# A two-helix minibinder against FliS

A methionine, its long and flexible side chain lying among the helices of the target, marks the binding site on FliS, a flagellar secretion chaperone from Gammaproteobacteria. The binder has 63 residues. All structures and binding outcomes here come from prediction, and none has been measured.

Target sequence: MLDFAQGYQAYQHTSVNVKASGADIHSLVLMLFEGFLDELARVEGHIQAKRFDKKAAGVEKLLKILGGLDASLDQEKGGEVALNMHNLYQHCGHSILRASMKNNIAELEHVREVMTNLQEGWQGLLNKA

Starting binder: MSEELLDAVIKTIGRYLAARKGLIYQLAREKDPKKRKKIKKKIKELKKKFKKKMIKMVKEYKQ

Modelled complex:
Amino acid sequence: MLDFAQGYQAYQHTSVNVKASGADIHSLVLMLFEGFLDELARVEGHIQAKRFDKKAAGVEKLLKILGGLDASLDQEKGGEVALNMHNLYQHCGHSILRASMKNNIAELEHVREVMTNLQEGWQGLLNKA
Amino acid sequence: MSEELLDAVIKTIGRYLAARKGLIYQLAREKDPKKRKKIKKKIKELKKKFKKKMIKMVKEYKQ
Repeated sequence: MLDFAQGYQAYQHTSVNVKASGADIHSLVLMLFEGFLDELARVEGHIQAKRFDKKAAGVEKLLKILGGLDASLDQEKGGEVALNMHNLYQHCGHSILRASMKNNIAELEHVREVMTNLQEGWQGLLNKA
Repeated sequence: MSEELLDAVIKTIGRYLAARKGLIYQLAREKDPKKRKKIKKKIKELKKKFKKKMIKMVKEYKQ
């Protein structure tokens, strides 16, 4: 029930953004999710292999992608859904920083789950549109 | 393909975030209501230009 209500709210926000910016904003968001998940897997590998210089570069890329996703939000017209998405991206960013500081990938599994769910939800909205 | 486009998109995001951070810092220091309004307008225009550039990059990739 909670997941359905959050999905419906995300759908409403997404529909408004599509009307204002066209279907191409959806493609950008999906590409950013895909790029995030690919880079996250690379960062996990860098941590496990103790390649800390490459880990730092990868973490920077992850944080930039989150910034781009956050910038795609219409906070003035998106209301509570836009605020919830903003907070979720901030939470993921904090988790990535903690994982990098501790060289512990445990928190990255949660980040992957969140971002995968968002990617699937975003794709589902596109398919229904 | 997608690595080259993703790298370009990430660089564009990075430049946007840096420029936005500078304007937010200016806004935090500015007390004159008229100057604050101009800075807020610059922030809005920066975001609009950023979104247009990002969409253009994605369109060119799909071709």

In the starting model, the binder's first helix runs past target Met31, Gly35 and the stretch from Lys61 to Ala71. Its second helix reaches from target Ala71 and Ser72 across to Asp24, Ser27 and Leu28. Each candidate carries mutations in the binder and is compared with the template, the best design up to that point.

## L6M

Leu6, in the first helix, rests against target Gly35. Methionine here is computed to be favorable, and the candidate becomes the template. Met6 keeps the glycine contact and adds target Met31, probably because a longer, unbranched chain can stretch across both.

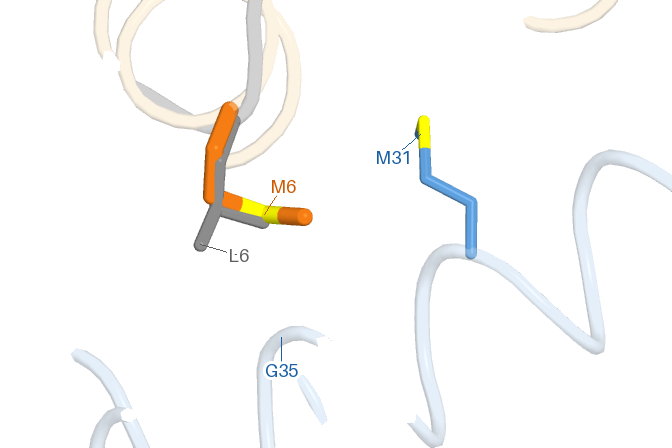
L6M beside target Met31 and Gly35, with the old side chain in gray, the new one in orange and target residues in blue. The close-ups each come from a single predicted structure, whose polar contacts are dashed; only those that persist from model to model count as bonds in the text.

## I10K+L17F

In the first helix, Ile10 lies against target Lys61, Lys64 and Ile65, and Leu17 against target Lys64 and Gly67. The pair is far inferior by the score, and no reliable binding arrangement emerges. A charge beside lysines or a bulky ring against the target helix could be responsible, but the effects cannot be separated.

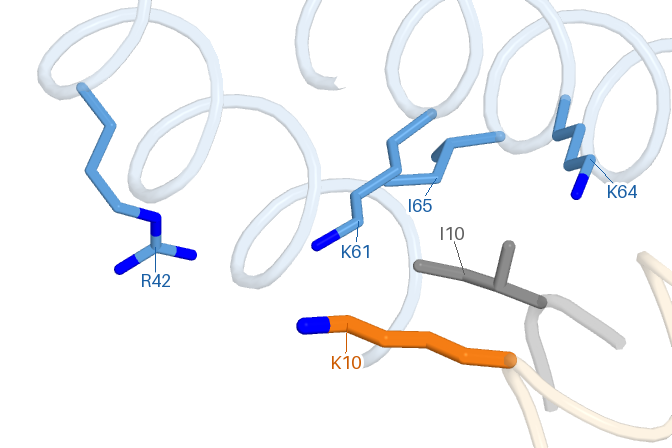
I10K with target Arg42, Lys61, Lys64 and Ile65.

## K62L

Lys62, near the binder's C-terminus, makes a hydrogen bond to target Ser27. The change is computed to be unfavorable. Leu62 has no lasting target contact, and its side chain cannot hydrogen-bond, which may account for the loss on this template.

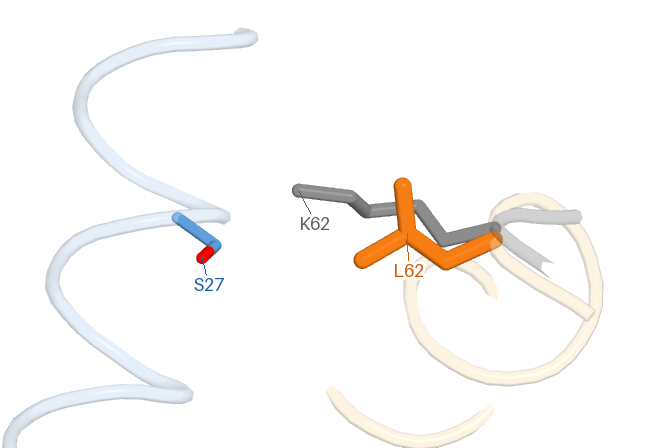
K62L and target Ser27.

## I55N+K62L

Ile55, in the second helix, sits against target Asp24, while Lys62 bonds to target Ser27. By the score, this candidate is greatly inferior, and its placement is uncertain. The drop exceeds that of K62L alone, suggesting that a small polar asparagine replaces isoleucine's packing poorly.

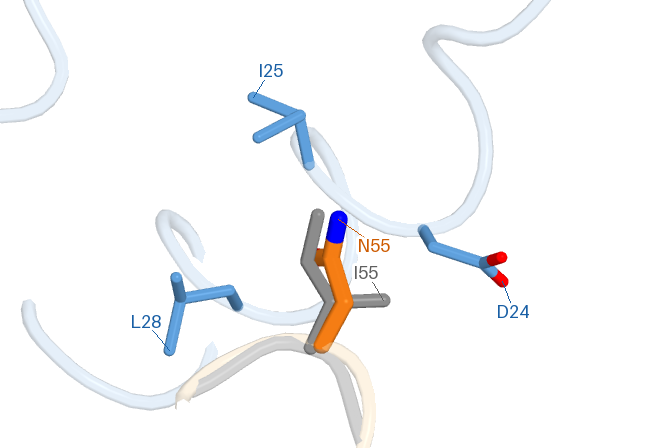
I55N near target Asp24, Ile25 and Leu28, with the candidate laid onto the earlier design's pose.

## M1P

Met1, ahead of the first helix, only grazes target Glu34. Proline is superior by the score and joins Met6 in the template. Pro1 lies against target Met31, Glu34 and Gly35, and binder Val58 picks up contact with target Ser27. The rigid ring may settle the end of the chain onto this surface.

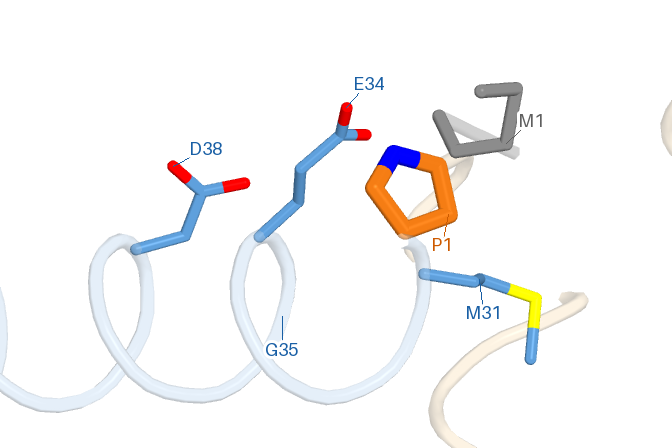
M1P with target Met31, Glu34, Gly35 and Asp38.

## I10R

Ile10 nestles among target Lys61, Lys64 and Ile65. Arginine leaves the score essentially unchanged and is not kept. It touches the same three residues but brings positive charge close to Lys61.

Binder Glu3 gains salt bridges to target Arg42 and Lys61 while approaching the like-charged target Glu39, and binder Val9 and Lys47 lose their packing on target Met31 and Ala71, respectively. These changes may cancel. Positive charge at position 10 is therefore an insufficient explanation for the I10K+L17F result.

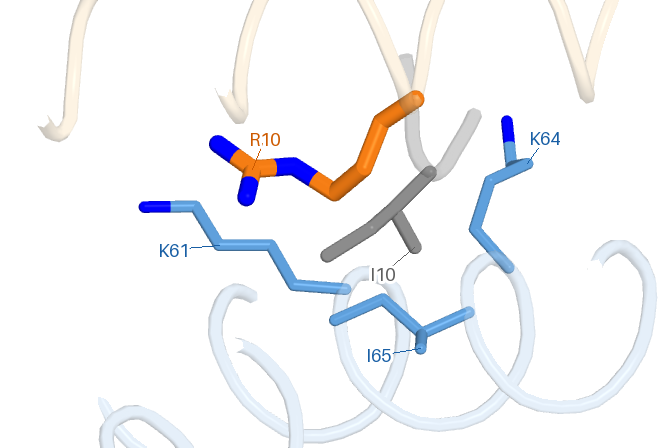
I10R among target Lys61, Lys64 and Ile65.

## K62L

On the template containing Pro1, Lys62 merely brushes target Ser27. This time leucine is computed to be neutral, and the template stands. Leu62 also just brushes the serine, while binder Tyr61 gains a hydrogen bond to target Glu34. With the lysine's bond already absent, there is apparently little to lose.

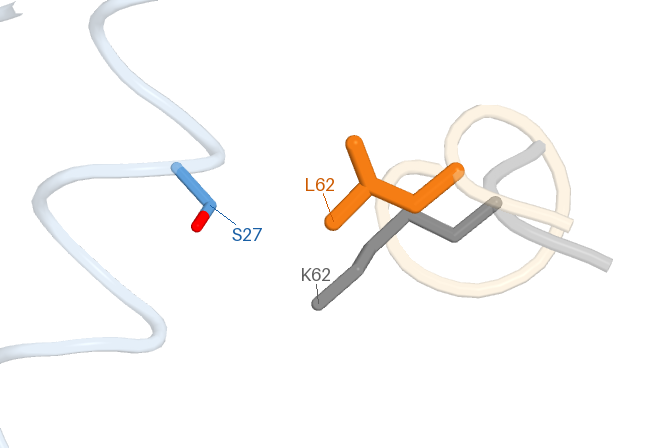
K62L next to target Ser27.

## G14S+K62M

Gly14, in the first helix, makes only faint contact with target Lys64, as Lys62 does with target Ser27. The candidate scores level with the template and is set aside. Ser14 now packs against Lys64, and Met62 remains marginal. Binder Glu3 gains a salt bridge to target Arg42, but binder Leu17 loses target Gly67, possibly an even trade.

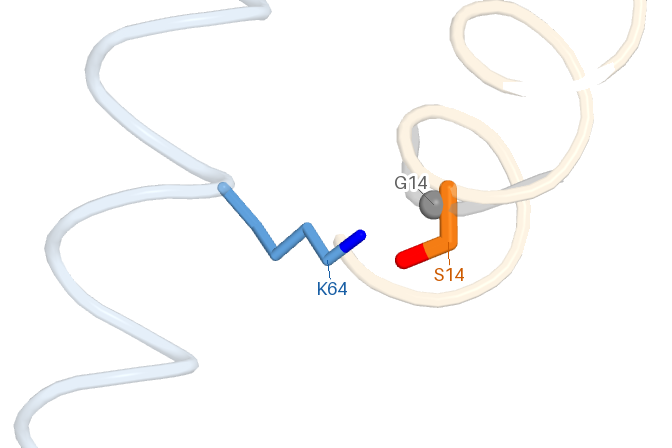
G14S beside target Lys64.

## I13L+K62D

Ile13, in the first helix, fits against target Lys64 and Gly68, whereas Lys62 hardly meets target Ser27. Together the mutations are computed to be strongly unfavorable, with no dependable pose. Leucine's different branching may fit badly over the glycine, though the charge reversal at position 62 could also contribute.

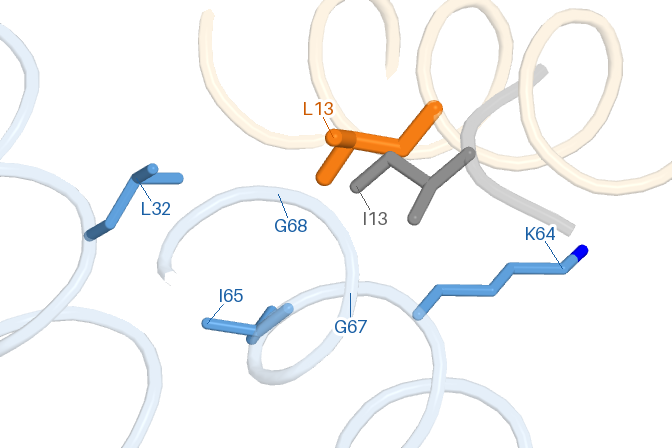
I13L with target Leu32, Lys64, Ile65, Gly67 and Gly68.

## L17V+K44R

Leu17 covers target Gly67, and Lys44, in the second helix, skims target Glu76. This candidate is inferior by a wide margin. Neither new residue holds a target contact, although binder Tyr61 bonds to target Glu34. Valine may be too short to reach the glycine, but it is not tested alone.

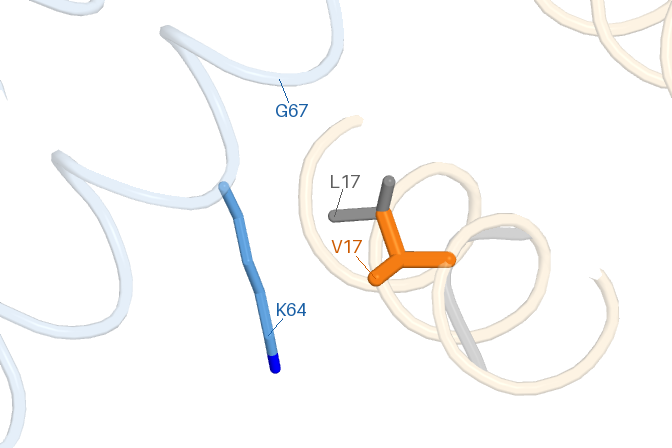
L17V near target Lys64 and Gly67.

## M54D

Met54, in the second helix, lies against target Leu28. Aspartate is computed to be highly unfavorable. It still touches Leu28, but the binder shifts: Pro1 leaves target Met31 and Glu34, and Val9 moves from target Met31 to Leu28. New contacts from binder Glu3 to target Lys61 and binder Met6 to target Leu32 do not compensate. The likely cost is placing a carboxylate against a hydrophobic surface.

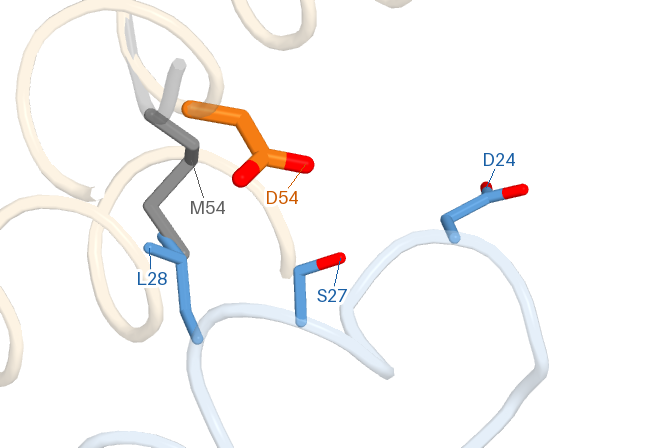
M54D with target Asp24, Ser27 and Leu28, the old binder laid onto the new pose.

## L5H

Leu5, early in the first helix, leans on target Met31. The score is about the same with histidine, so leucine stays. His5 scarcely reaches the methionine, suggesting that leucine's contact contributes only modestly.

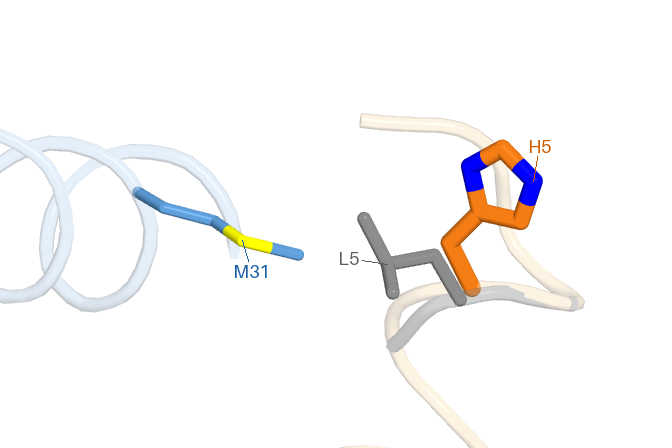
L5H and target Met31.

## L5F+K44R

Leu5 contacts target Met31, and Lys44 is at the very edge of contact with target Glu76. The combination is superior by the score, and both mutations enter the template. Phe5 packs against Met31, while Arg44 stays as peripheral as the lysine. Aromatic rings often pair well with methionine, but the contacts are unchanged and neither mutation is isolated, so the source of the gain remains open.

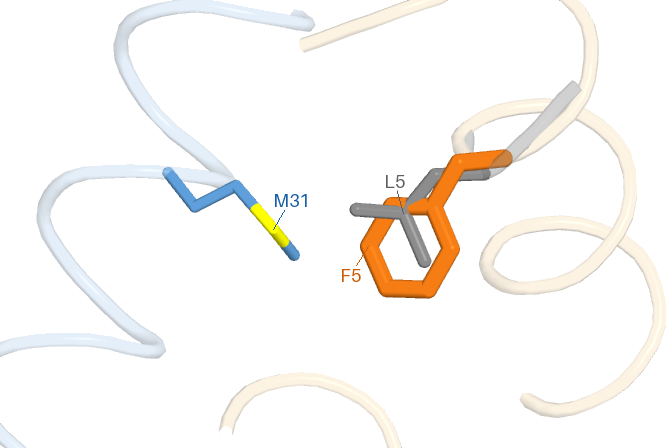
L5F beside target Met31.

## K62L

In the updated template, Lys62 again makes only glancing contact with target Ser27. Leucine is computed to make no real difference and is not adopted. It has no persistent target contact, consistent with a position that now contributes little.

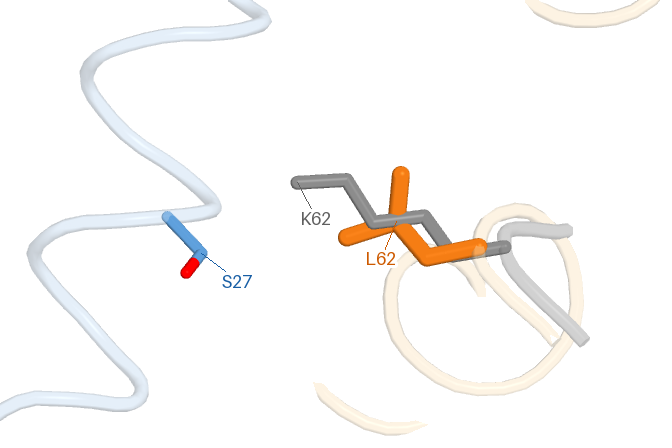
K62L near target Ser27.

## P1G+K51R

Pro1 rests on target Met31 and Glu34, and Lys51, in the second helix, on target Ser72. The score rates this candidate inferior. Gly1 loses hold of the target, while Arg51 touches target Thr14 and hydrogen-bonds to the backbone of target Leu73. Losing the proline's packing plausibly outweighs these additions, though either mutation could be at fault.

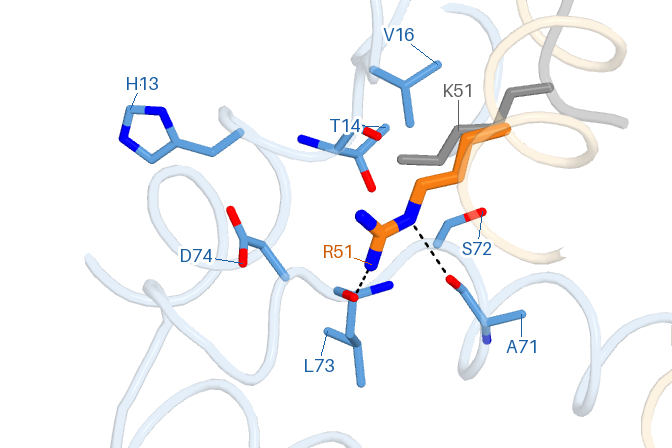
K51R with target Thr14, Ser72, Leu73 and neighboring residues.

## A19E

Ala19, in the first helix, has no regular contact with the target. Glutamate is computed to be neutral and is not retained. It makes no steady contact either, so its charge probably sits outside the interface.

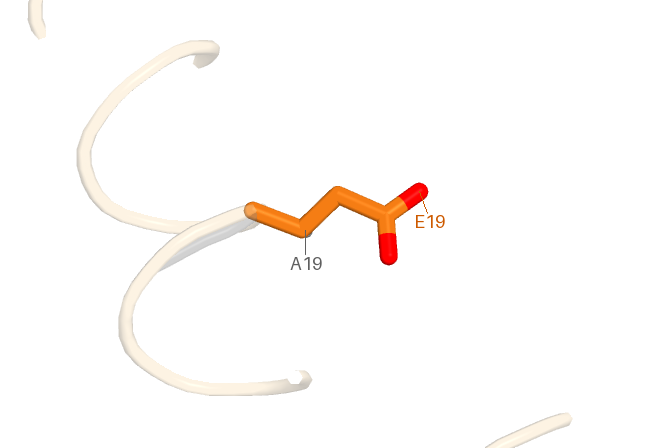
A19E, with no target residue close enough to be drawn.

## K51L+K52E

Lys51 touches target Ser72, while neighboring Lys52 stays clear of the target. The pair roughly ties with the template, which remains in place. Both new residues reach target Val18, and Leu51 keeps Ser72. Binder Lys47 trades packing on target Ala71 for a hydrogen bond to its backbone. The added contacts seem to be worth little.

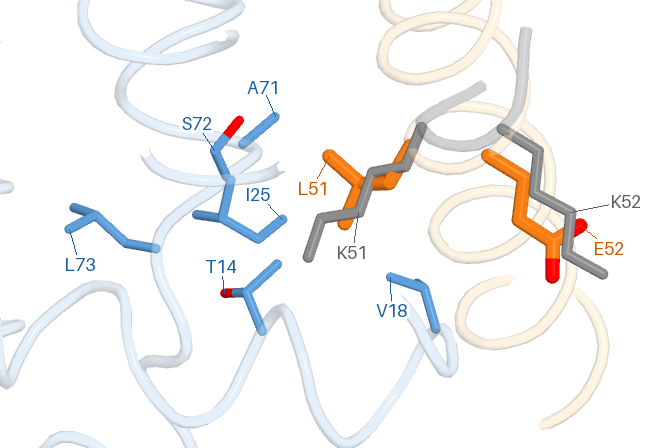
K51L+K52E near target Val18, Ala71, Ser72 and Leu73.

## I13Y

Ile13 occupies the space beside target Lys64 and Gly68. Tyrosine is far inferior by the score, and the binder can no longer be placed with confidence. Glycine lets a partner approach closely, probably leaving too little room for a large ring. Together with I13L+K62D, this suggests a position sensitive to shape.

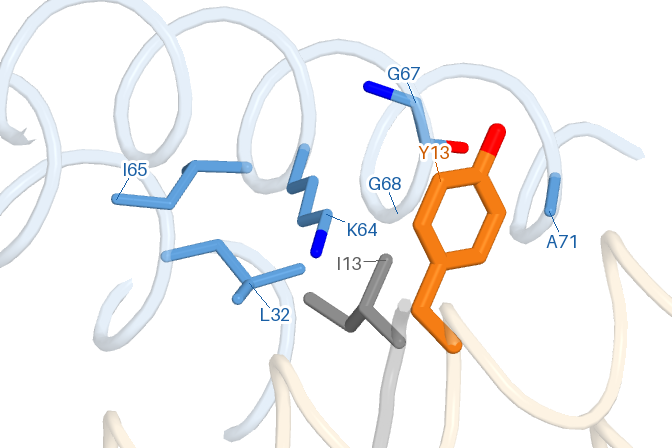
I13Y with target Lys64, Gly68 and surrounding residues.

## K51L

Lys51 lies against target Ser72. Leucine alone is computed to be neither favorable nor unfavorable, and is not kept. It retains Ser72 and reaches target Val18, as do binder Lys48 and Lys52. Binder Lys47 again swaps packing for a backbone bond at target Ala71, and binder Leu17 loses target Gly67, so gains and losses may balance.

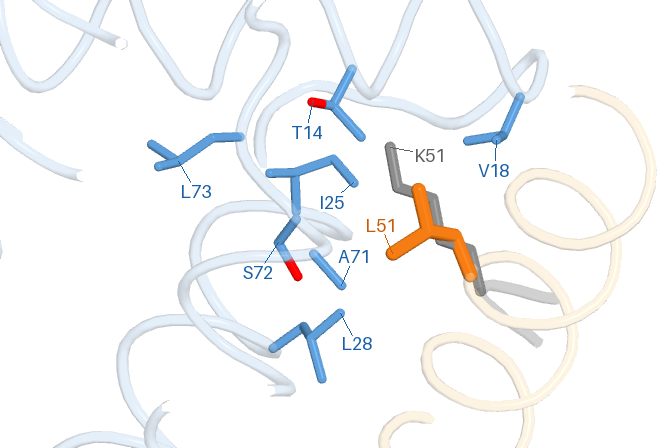
K51L near target Val18, Ala71, Ser72 and Leu73.

## What FliS wants from a binder

The best design carries M1P+L5F+L6M+K44R. It is far superior to the starting binder by the score, and its interface is predicted with confidence.

Final binder: PSEEFMDAVIKTIGRYLAARKGLIYQLAREKDPKKRKKIKKKIRELKKKFKKKMIKMVKEYKQ

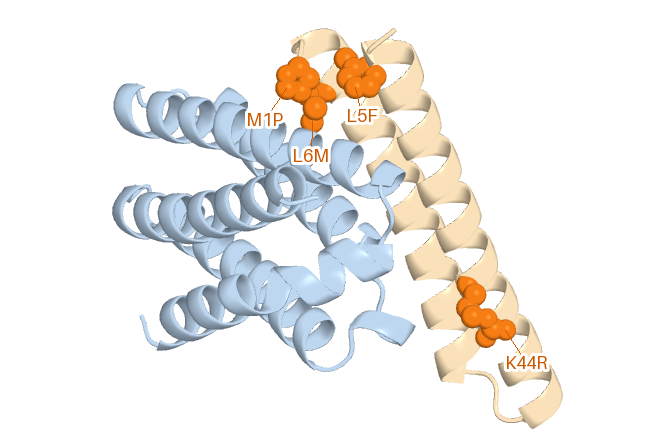
The final complex, with the target in pale blue, the binder in pale orange and side chains that differ from the start as orange spheres.

The predictions favor nonpolar cover around target Met31 and Gly35. Binder Pro1 and Met6 each help as single mutations, while Phe5 is supported only together with Arg44. In the final model, Pro1, Phe5 and Val58 surround target Met31, and Met6 meets target Gly35 and Ile65.

Further along the site, the predictions favor keeping aliphatic side chains that fit closely: binder Ile13 over target Gly68, Leu17 over Gly67, Met54 on Leu28, and Ile55 beside Asp24 and Ile25. The evidence is direct for positions 13 and 54, but comes only from paired mutations for 17 and 55. Binder Ile10 packs between target Lys61, Lys64 and Ile65, where arginine is also tolerated.

Binder Tyr16, Lys47 and Phe50 enclose target Ala71. Modelled salt bridges link binder Glu3, Asp7 and Lys59 to target Arg42, Lys61 and Asp24, respectively, though these binder positions are never varied. Positions 19 and 51 accept some change without benefit, as does 62 once its hydrogen bond is gone.

The predictions argue most clearly against a large ring at binder position 13 and a negative charge at 54. More tentatively, they favor avoiding shorter side chains at 17 and 55, and glycine at position 1.